# Side-chain swaps in a minibinder against a Halanaerobiaceae mutarotase

A histidine stands beside two leucines on a helix of the target, a mutarotase from Halanaerobiaceae (possibly one domain of the full protein). A 78-residue minibinder is modelled with its β-strands against this helix and a second one nearby. Every structure and effect described here is computed, and none is measured.

Target sequence: MNNIQMIYNSLWKKSSTNFRNNIVELDNNLNRKSKDKRRGISLIGRLDSEIIRKIIDFLGHCQLLEPDQYYYQAEDIHLTILSIISCYEGFTLNNFPREAYGKIIAKSIDEQAEQGPIKISFQGITASPSCIMVQGFPQSNRLKLLRECLRDNFKSSSLENSIDQRYKLETAHSTVIRFKKPLASNKPFLDHLKSYREYDFGDCQLKKLDLVYNDWYMSSAKLSQIKTFQLE

Starting binder sequence: MREIGKGVYISPSPPNKYVAFLFIFTKDKKLLKKLEKALKEYSSDIYLALKPKRAYLVAQMEAEKLEEAEKVVEKIAS

The two are predicted to dock like this:
Amino acid sequence: MNNIQMIYNSLWKKSSTNFRNNIVELDNNLNRKSKDKRRGISLIGRLDSEIIRKIIDFLGHCQLLEPDQYYYQAEDIHLTILSIISCYEGFTLNNFPREAYGKIIAKSIDEQAEQGPIKISFQGITASPSCIMVQGFPQSNRLKLLRECLRDNFKSSSLENSIDQRYKLETAHSTVIRFKKPLASNKPFLDHLKSYREYDFGDCQLKKLDLVYNDWYMSSAKLSQIKTFQLE
Amino acid sequence: MREIGKGVYISPSPPNKYVAFLFIFTKDKKLLKKLEKALKEYSSDIYLALKPKRAYLVAQMEAEKLEEAEKVVEKIAS
């Protein structure tokens, strides 16, 4: 069992116990999402359309049982490569040095021994106390090494970043549900989630990465693209 | 989530190779009780909700039984 699978299993064990006892961590900001002014900078990848369709079908079944929770829209579903500036109120793109950030990201990509698309297998779902996630499994060390290089290059720069200050991202997950209310149908919801623990959503090739100015939920309506990096 | 009778909606979930779920939504609470009875022999578990705003049946079963269970529901509901 690899390190990423152990992380996903640990999250699931804790969260499934909570769900069985009808305990979830609520995201109160979702009740006033239009007033959420937190903004940050992230490097992200988008999943292939076939994988997105399978995720949306899974979410549709979840929504039938739990209609009052928050379900990510197809266009909002993403994989975070690195959160460079964690979202906070007051951050804006005024005088944001786009070229400097772009140079560091391009350099970090170019320094990698492995080139081409980042390959990730999406198999199953897991949960934290606050969300439901699709489990990504990188097919090589390419993502891990890219993240290490990005961390080193940003931390040695003079550029604003808050990399790893909240936590160190080691997984390749995609968040798909957040909780707005206690579970209305916890037992069938949990049993249905259990049946997806090993469901094959498919293999993804990230052919590009996007540097974005984003809200907490990566909402497409609030997202501004800064620069795209092709992975040949 | 296809309609199989007036106001009756069915959705099979894609299972792992061992377990499947069949979701049924309708305002017809008498139909849900009839379906619960008919699905009992196919199911390891059944969840029935007859709430004023929300009525549904969710049947958990061995994956191999899903196709026959769907046919039984379609016969009864159509």
């Amino acid at each position: 069992m690899n390190n990423i699978q152990m992380i996903y299993n640990s999250l699931w064990k804790k969260s499934s116990t909570n769900f069985r006892n009808n305990i979830v961590e609520l995201d109160n900001n979702l009740n006033r999402k239009s007033k959420d002014k937190r903004r940050g900078i992230s490097l992200i990848g988008r999943l292939d359309s076939e994988i997105i369709r399978k995720i949306i079908d899974f979410l549709g079944h979840c929504q039938l049982l739990e209609p009052d929770q928050y379900y990510y829209q197809a266009e909002d579903i993403h994989l975070t490569i690195l959160s460079i500036i964690s979202c906070y109120e007051g951050f804006t793109l005024n005088n944001f040095p786009r070229e400097a950030y772009g140079k560091i990201i391009a350099k970090s990509i170019d320094e990698q021994a492995e080139q081409g698309p980042i390959k990730i297998s999406f198999q199953g779902i897991t949960a934290s106390p606050s969300c439901i996630m699709v489990q990504g499994f990188p097919q090589s060390n390419r993502l891990k090494l890219l993240r290490e290089c990005l961390r080193d290059n940003f931390k040695s720069s003079s550029l604003e970043n808050s990399i790893d200050q909240r936590y160190k991202l080691e997984t390749a997950h995609s968040t798909v549900i957040r909780f707005k209310k206690p579970l209305a149908s916890n037992k069938p919801f949990l049993d249905h989630l259990k049946s997806y623990r090993e469901y094959d959503f498919g293999d993804c090739q990230l052919k590009k990465l996007d540097l974005v100015y984003n809200d907490w939920y990566m909402s497409s309506a609030k997202l501004s693209q800064i620069k795209t990096f092709q992975l040949e | 989530m296809r309609e199989i009778g007036k106001g009756v909606y069915i959705s099979p979930s894609p299972p792992n190779k061992y377990v499947a779920f069949l979701f049924i939504f309708t305002k017809d609470k008498k139909l849900l009780k009839k379906l619960e009875k008919a699905l009992k022999e196919y199911s390891s578990d059944i969840y029935l909700a007859l709430k004023p705003k929300r009525a549904y049946l969710v049947a958990q079963m061995e994956a191999e039984k899903l196709e026959e269970a769907e046919k039984v529901v379609e016969k009864i509901a159509s």

At the start, binder Ser11 and the backbone of Pro12 hydrogen-bond to that histidine, target His61. Binder Phe23, Phe25, Arg54 and Tyr56 gather around target Leu64 and Leu65, while binder Phe21 and Tyr47 face the second helix, around target Asp191. All swaps are in the binder, and each candidate is compared with the parent sequence, the best design up to that point.

## Phe23Lys and Tyr56Val

Phe23Lys with Tyr56Val is likely about neutral for binding, and the parent sequence stays. Phe23 rests against target His61, Leu65 and His192, whereas lysine only grazes target Leu64. Valine gives up Tyr56's packing on target Leu65 and its hydrogen bond to target Ser185. The binder adopts a different pose, so the tie does not show that these rings are dispensable in the original one.

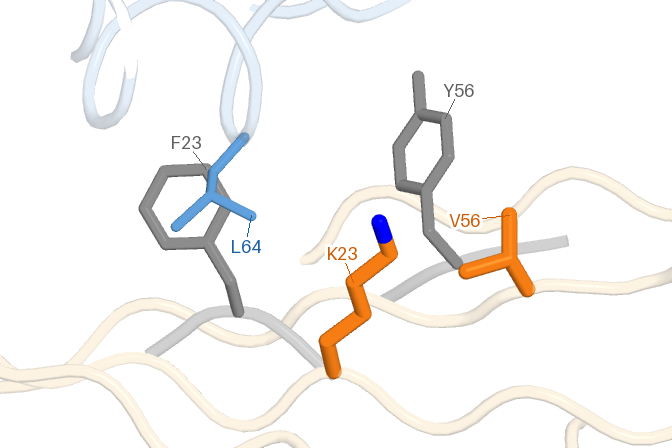
Phe23Lys and Tyr56Val near target Leu64, with the old binder laid onto the new pose, old side chains in gray, new ones in orange and target residues in blue. Dashes in these pictures mark polar contacts in a single prediction; the text counts only contacts that most of the models share.

## Phe21Trp

The predicted grip of the Phe21Trp variant tightens greatly, and it becomes the parent sequence. On the third strand, tryptophan keeps phenylalanine's packing against target Asp191, His192 and Ser195 and adds a hydrogen bond to Ser195. Binder Ser13 also gains hydrogen bonds to target His192 and Tyr196. The indole, a broader ring with an NH donor, probably suits this polar stretch of helix better than a purely nonpolar ring.

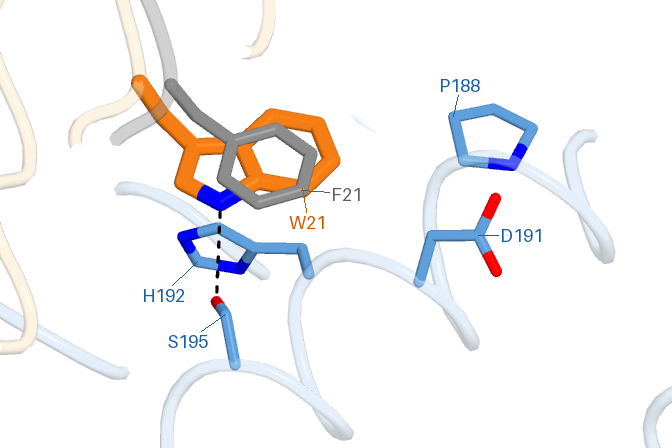
Phe21Trp with target Pro188, Asp191, His192 and Ser195.

## Ser11Ala and Ser13Val

Ser11Ala with Ser13Val is predicted to bind far more weakly than the parent sequence and is dropped. The two second-strand serines supply hydrogen bonds, Ser11 to target His61 and Ser13 to target His192 and Tyr196. Neither replacement has a hydroxyl, and no reliable pose emerges. The lost bonds are a plausible cause, although the swaps cannot be weighed separately.

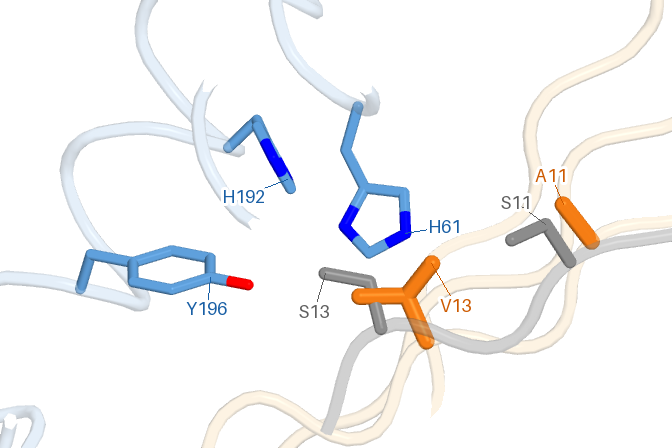
Ser11Ala and Ser13Val with target His61, His192 and Tyr196.

## Val19Leu and Glu62Asp

Val19Leu with Glu62Asp is likely very detrimental to binding and is not kept. Val19 only brushes target Ser195, and Leu19, Glu62 and Asp62 make no lasting target contact. Elsewhere, binder Pro14 and Phe25 gain packing, but Pro12 and Ser13 lose their hydrogen bonds to target His61 and His192. The effect seems indirect, and local contacts do not explain it.

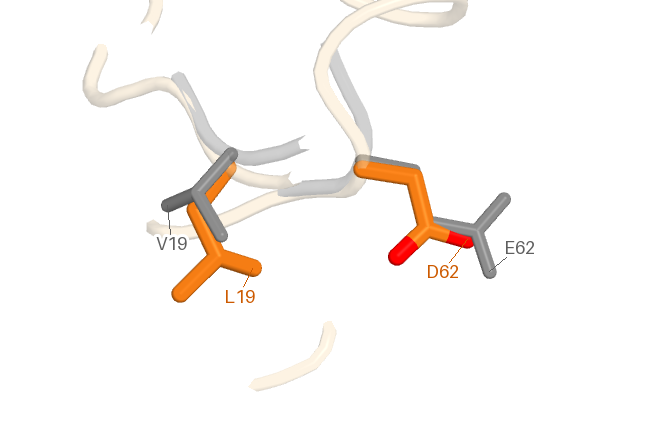
Val19Leu and Glu62Asp, with the old binder laid onto the new pose and no target residue close enough to draw.

## Pro15Ser and Arg54His

With Pro15Ser and Arg54His, the modelled grip loosens, so the parent sequence stands. Both positions lie in loops. Serine retains proline's packing on target Ser195 and Tyr196 and adds a hydrogen bond to Ser195. Arg54 bonds to the backbone of target Leu64 and Leu65, but histidine keeps only the Leu64 bond. Arginine's reach or proline's rigidity may matter more than the added bonding.

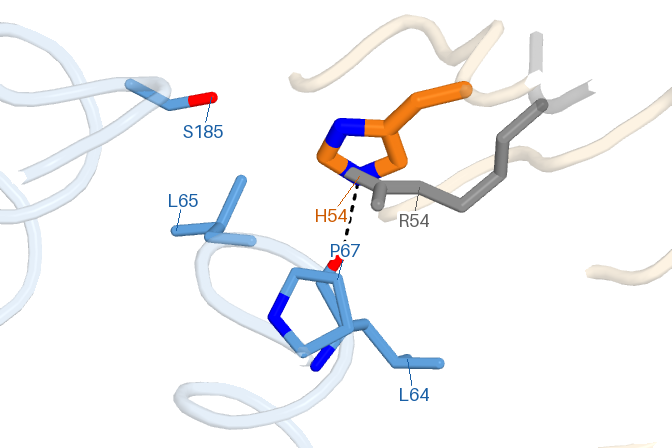
Arg54His with target Leu64, Leu65, Pro67 and Ser185.

## Tyr56Arg

Against the parent sequence, Tyr56Arg gives much weaker predicted binding and is set aside. On the fifth strand, tyrosine packs against target Leu65 and hydrogen-bonds to target Ser185. Arginine trades both for a bond to the backbone of target Leu64, and binder Pro12 and Ser13 lose their bonds to the target histidines. In this pose, a flexible charged chain appears a poor substitute for a ring covering leucine.

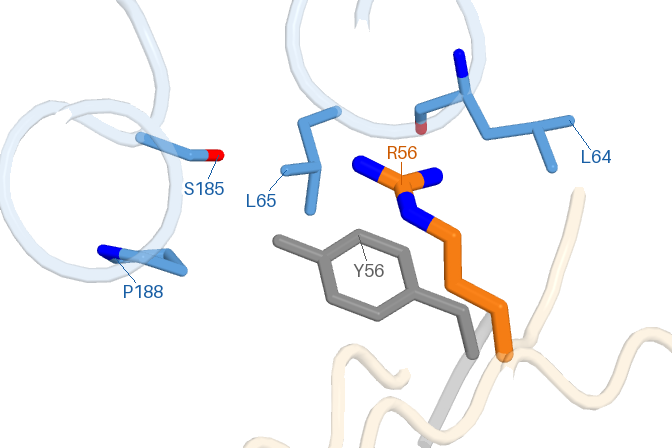
Tyr56Arg with target Leu64, Leu65, Ser185 and Pro188.

## Lys51Ile

Lys51Ile is likely to harm binding severely and is discarded. The loop lysine makes only glancing contact with target Ala184 and Ser185, yet the isoleucine variant cannot be placed with confidence. So little contact does not account for the loss; a β-branched, nonpolar residue may disturb the loop itself.

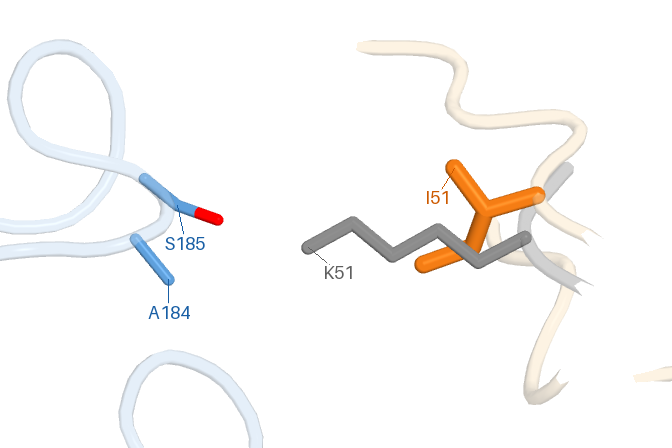
Lys51Ile with target Ala184 and Ser185.

## Ser11Ala and Asp45Glu

The computed grip loosens with Ser11Ala and Asp45Glu, and neither is carried forward. Alanine forfeits the hydrogen bond to target His61 and merely skims target Leu64, while binder Pro15 loses its packing on target Ser195. Neither acid at position 45 holds a steady target contact. The missing hydroxyl is the likelier cause, though it is not isolated.

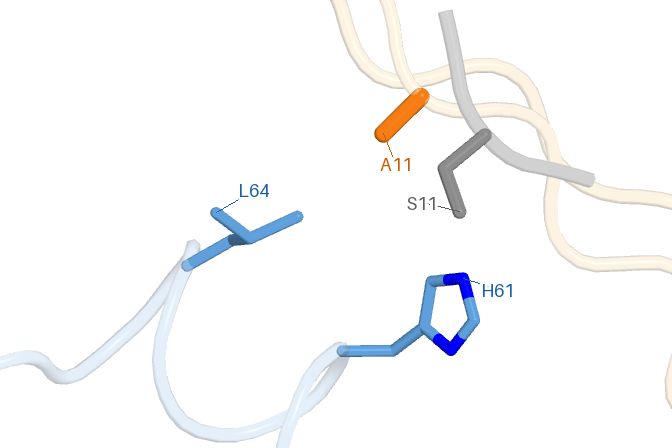
Ser11Ala with target His61 and Leu64.

## Val58Met

Val58Met is predicted to bind far more weakly than the parent sequence, which is retained. Valine, on the fifth strand, scarcely reaches target Leu65. Methionine packs against target Leu65, Pro188 and His192, but binder Ser13 loses its hydrogen bond to His192. The longer chain may crowd that histidine, outweighing the extra packing.

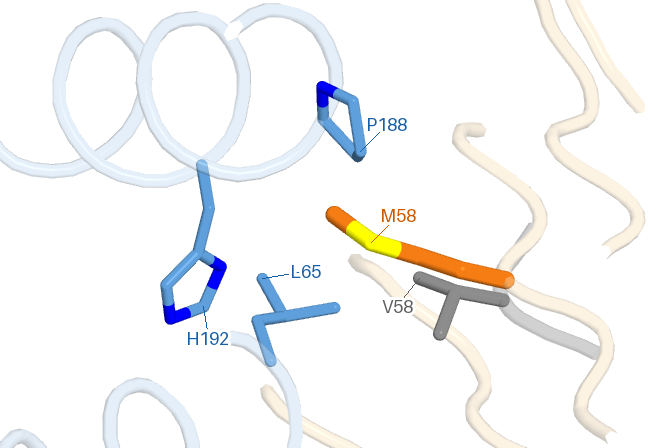
Val58Met with target Leu65, Pro188 and His192.

## Ser11Arg and Phe25Leu

Ser11Arg with Phe25Leu is likely highly unfavorable for binding and is not adopted. The small serine bonded to target His61 becomes long and charged, and the ring resting on target Leu64 becomes a smaller aliphatic group. No dependable pose results, and either swap could be responsible.

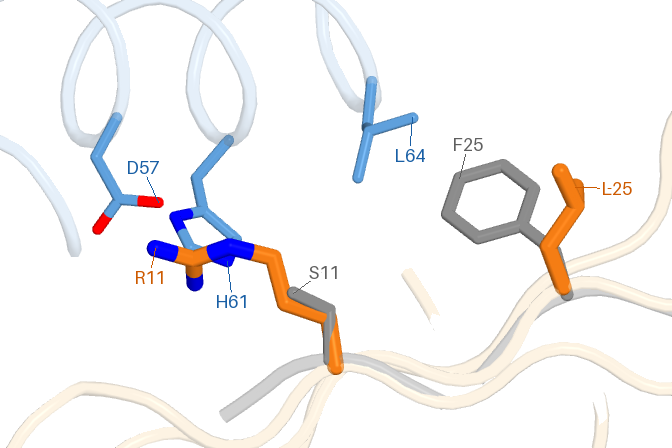
Ser11Arg and Phe25Leu, laid onto the parent pose, with target Asp57, His61 and Leu64.

## Tyr47Leu and Tyr56Glu

Under Tyr47Leu and Tyr56Glu, the expected grip loosens sharply, leaving the parent sequence in place. Tyr47, on the fourth strand, lies against target Lys187 and Pro188 and hydrogen-bonds to target Asp191. Leucine cannot make that bond, and glutamate puts a charge where Tyr56 covers target Leu65. With both rings gone, the modelled position of the binder is uncertain.

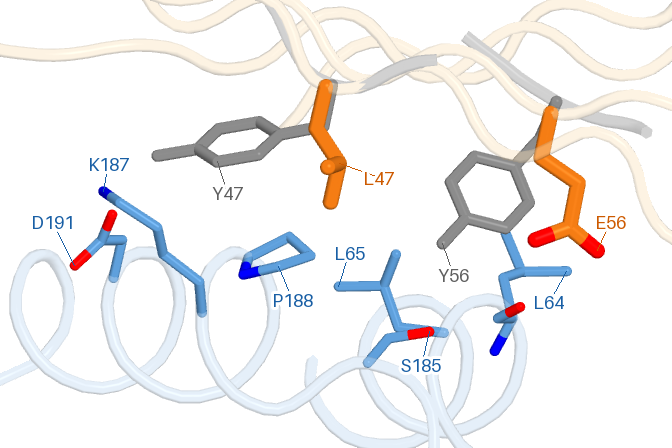
Tyr47Leu and Tyr56Glu, laid onto the parent pose, with target Leu65, Ser185, Lys187, Pro188 and Asp191.

## Ser13Ala and Trp21Phe

Compared with the parent sequence, Ser13Ala with Trp21Phe is far weaker in predicted binding and is rejected. Packing persists at both positions, but the hydrogen bonds to target His192, Ser195 and Tyr196 disappear. Binder Asp45 also sits close to the like-charged target Asp191, as it does at the start. The result fits the earlier gain from tryptophan and leaves the separate cost of Ser13Ala unknown.

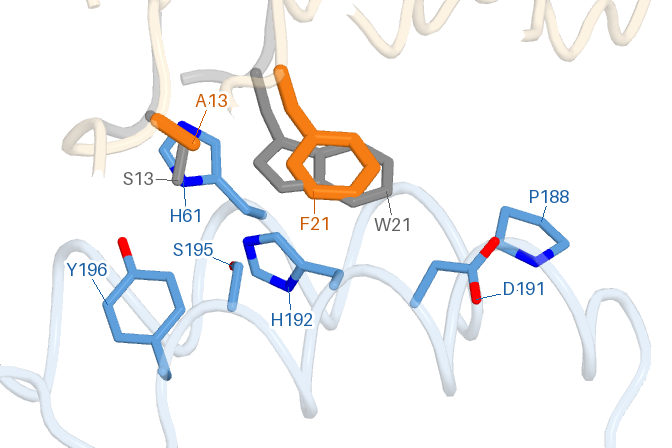
Ser13Ala and Trp21Phe with target His61, Asp191, His192, Ser195 and Tyr196.

## Pro12Ala and Pro14Phe

Pro12Ala with Pro14Phe is likely very beneficial for binding, and both swaps join Trp21 in the parent sequence. Alanine preserves the backbone hydrogen bond to target His61, and phenylalanine, like the loop proline it replaces, only brushes target Tyr196 and Tyr199. Binder Tyr56 gains packing on target Pro188, while Ser13 loses its bond to Tyr196. These small shifts hardly explain the gain. Removing prolines may let the strand and loop settle better, but neither swap can be credited alone.

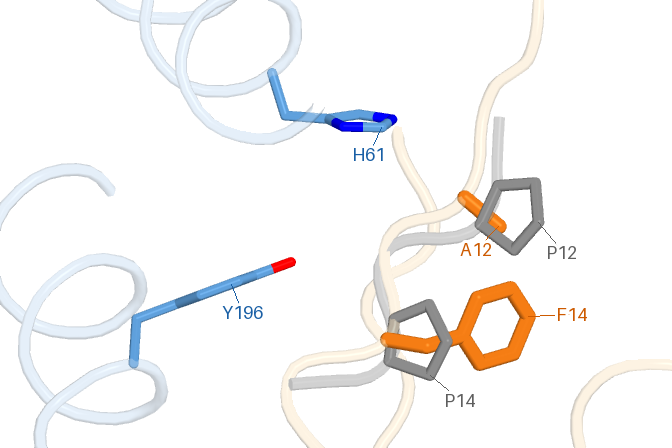
Pro12Ala and Pro14Phe with target His61 and Tyr196.

## Phe23Leu and Arg54Thr

The predicted grip of the Phe23Leu and Arg54Thr variant loosens greatly, so it is passed over. Phe23 bridges the two target helices through His61, Leu64, Leu65 and His192. Arg54 bonds to the backbone of target Leu65 and packs on target Pro67 and Ala184. The variant has no well-defined pose, perhaps because the smaller side chains cannot span these distances.

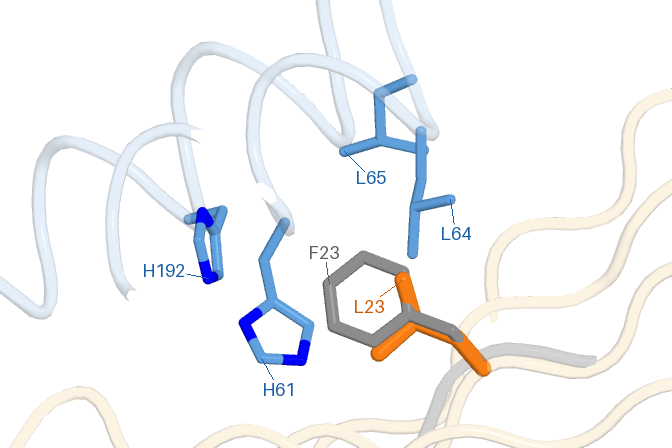
Phe23Leu, laid onto the parent pose, with target His61, Leu64, Leu65 and His192.

## Pro15Lys and Tyr56Phe

Pro15Lys with Tyr56Phe is expected to bind far more weakly than the parent sequence and goes no further. Lysine replaces a compact ring lying on target Ser195 and Tyr196, and phenylalanine lacks the hydroxyl that bonds to target Ser185. No trustworthy pose is found, so the hydroxyl's own contribution remains open.

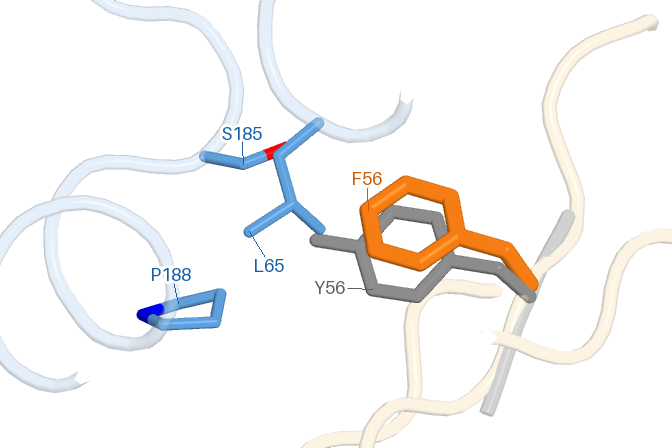
Tyr56Phe, laid onto the parent pose, with target Leu65, Ser185 and Pro188.

## Tyr47Asn

Tyr47Asn is likely detrimental to binding and is not retained. Asparagine still touches target Pro188 but loses the packing on target Lys187 and Asp191 and the hydrogen bond to Asp191. Binder Asp45 gains a salt bridge to Lys187 while approaching the like charge of Asp191, and binder Tyr56 slips off Pro188. Polarity alone seems insufficient here without tyrosine's length and flat face.

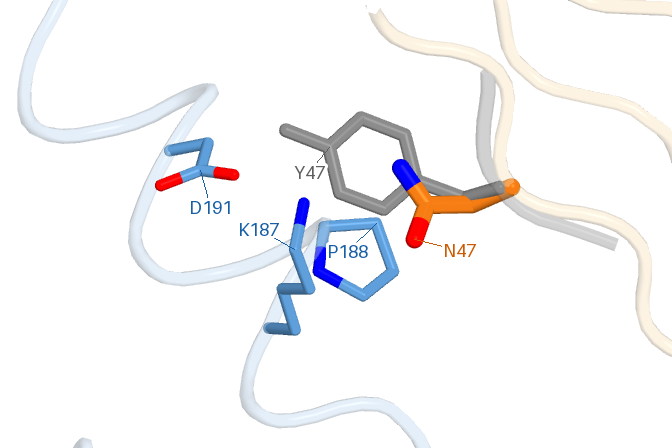
Tyr47Asn with target Lys187, Pro188 and Asp191.

## Phe14Gln and Tyr56Trp

With Phe14Gln and Tyr56Trp, the modelled grip slackens, and the parent sequence is unchanged. Glutamine only grazes target Tyr199. Tryptophan still covers target Leu65 and touches Ser185, but loses the Ser185 hydrogen bond and the Pro188 packing. Binder Ser13 also loses its bond to target His192, and Trp21 its packing on target Ser195. The bulkier ring may displace the sheet, although Gln14 could also contribute.

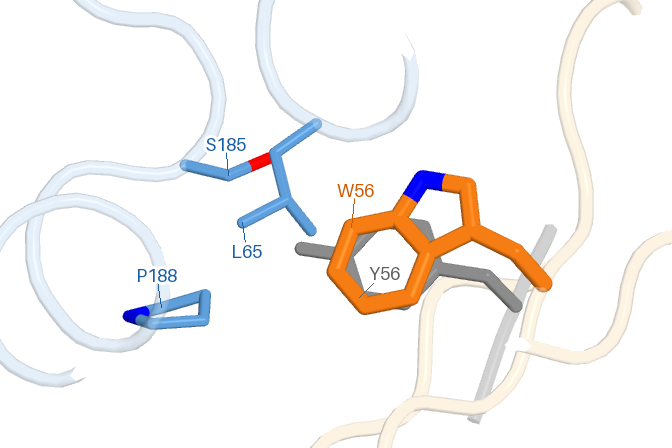
Tyr56Trp with target Leu65, Ser185 and Pro188.

## Pro15Phe and Tyr47Ile

Next to the parent sequence, Pro15Phe with Tyr47Ile is much weaker in predicted binding and is left behind. Phenylalanine adds bulk where proline meets target Ser195 and Tyr196, and isoleucine cannot hydrogen-bond to target Asp191. The binder finds no convincing placement, which agrees with the other Tyr47 replacements without singling out either swap.

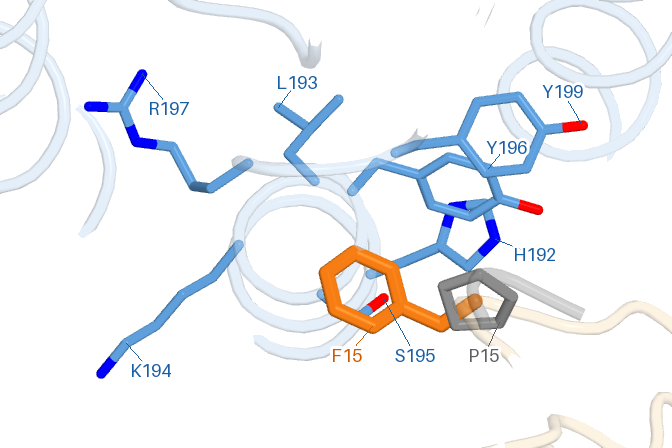
Pro15Phe, laid onto the parent pose, with target His192, Ser195, Tyr196 and Tyr199.

## The resulting binder

The best design carries Pro12Ala, Pro14Phe and Phe21Trp. It is predicted to bind far better than the starting design, with a confidently modelled interface.

Final binder sequence: MREIGKGVYISASFPNKYVAWLFIFTKDKKLLKKLEKALKEYSSDIYLALKPKRAYLVAQMEAEKLEEAEKVVEKIAS

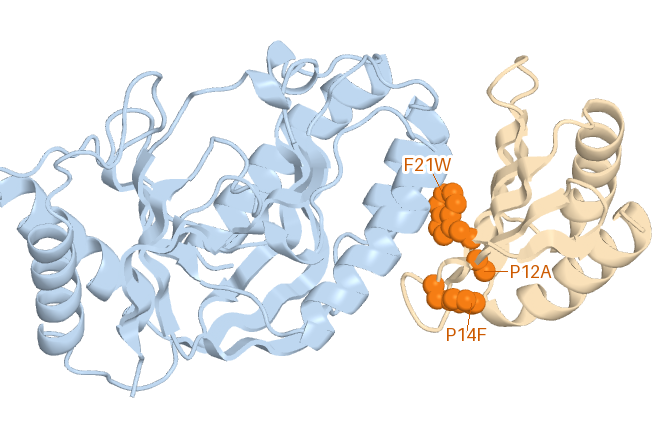
The whole final complex, with the target in pale blue, the binder in pale orange and side chains that differ from the start as orange spheres.

## What this target wants from a binder

The predictions favor an aromatic sheet face whose rings also hydrogen-bond where the target is polar. Single swaps support binder Trp21 against target His192 and Ser195, Tyr47 against target Lys187, Pro188 and Asp191, and Tyr56 between target Leu65 and Ser185.

Paired swaps give less direct support to binder Phe23 and Phe25 over the target leucines, small hydroxyls at 11 and 13 for the target histidines, a compact Pro15, and a long Arg54 reaching the target backbone. Binder Ala12 and Phe14 are favored together over the original prolines.

The predictions disfavor arginine at binder position 56, asparagine at 47, methionine's bulk at 58 and isoleucine at 51. They also caution against swaps that cost the hydrogen bond from binder Ser13 to target His192, which is lost in several poorer candidates, even where new contacts form.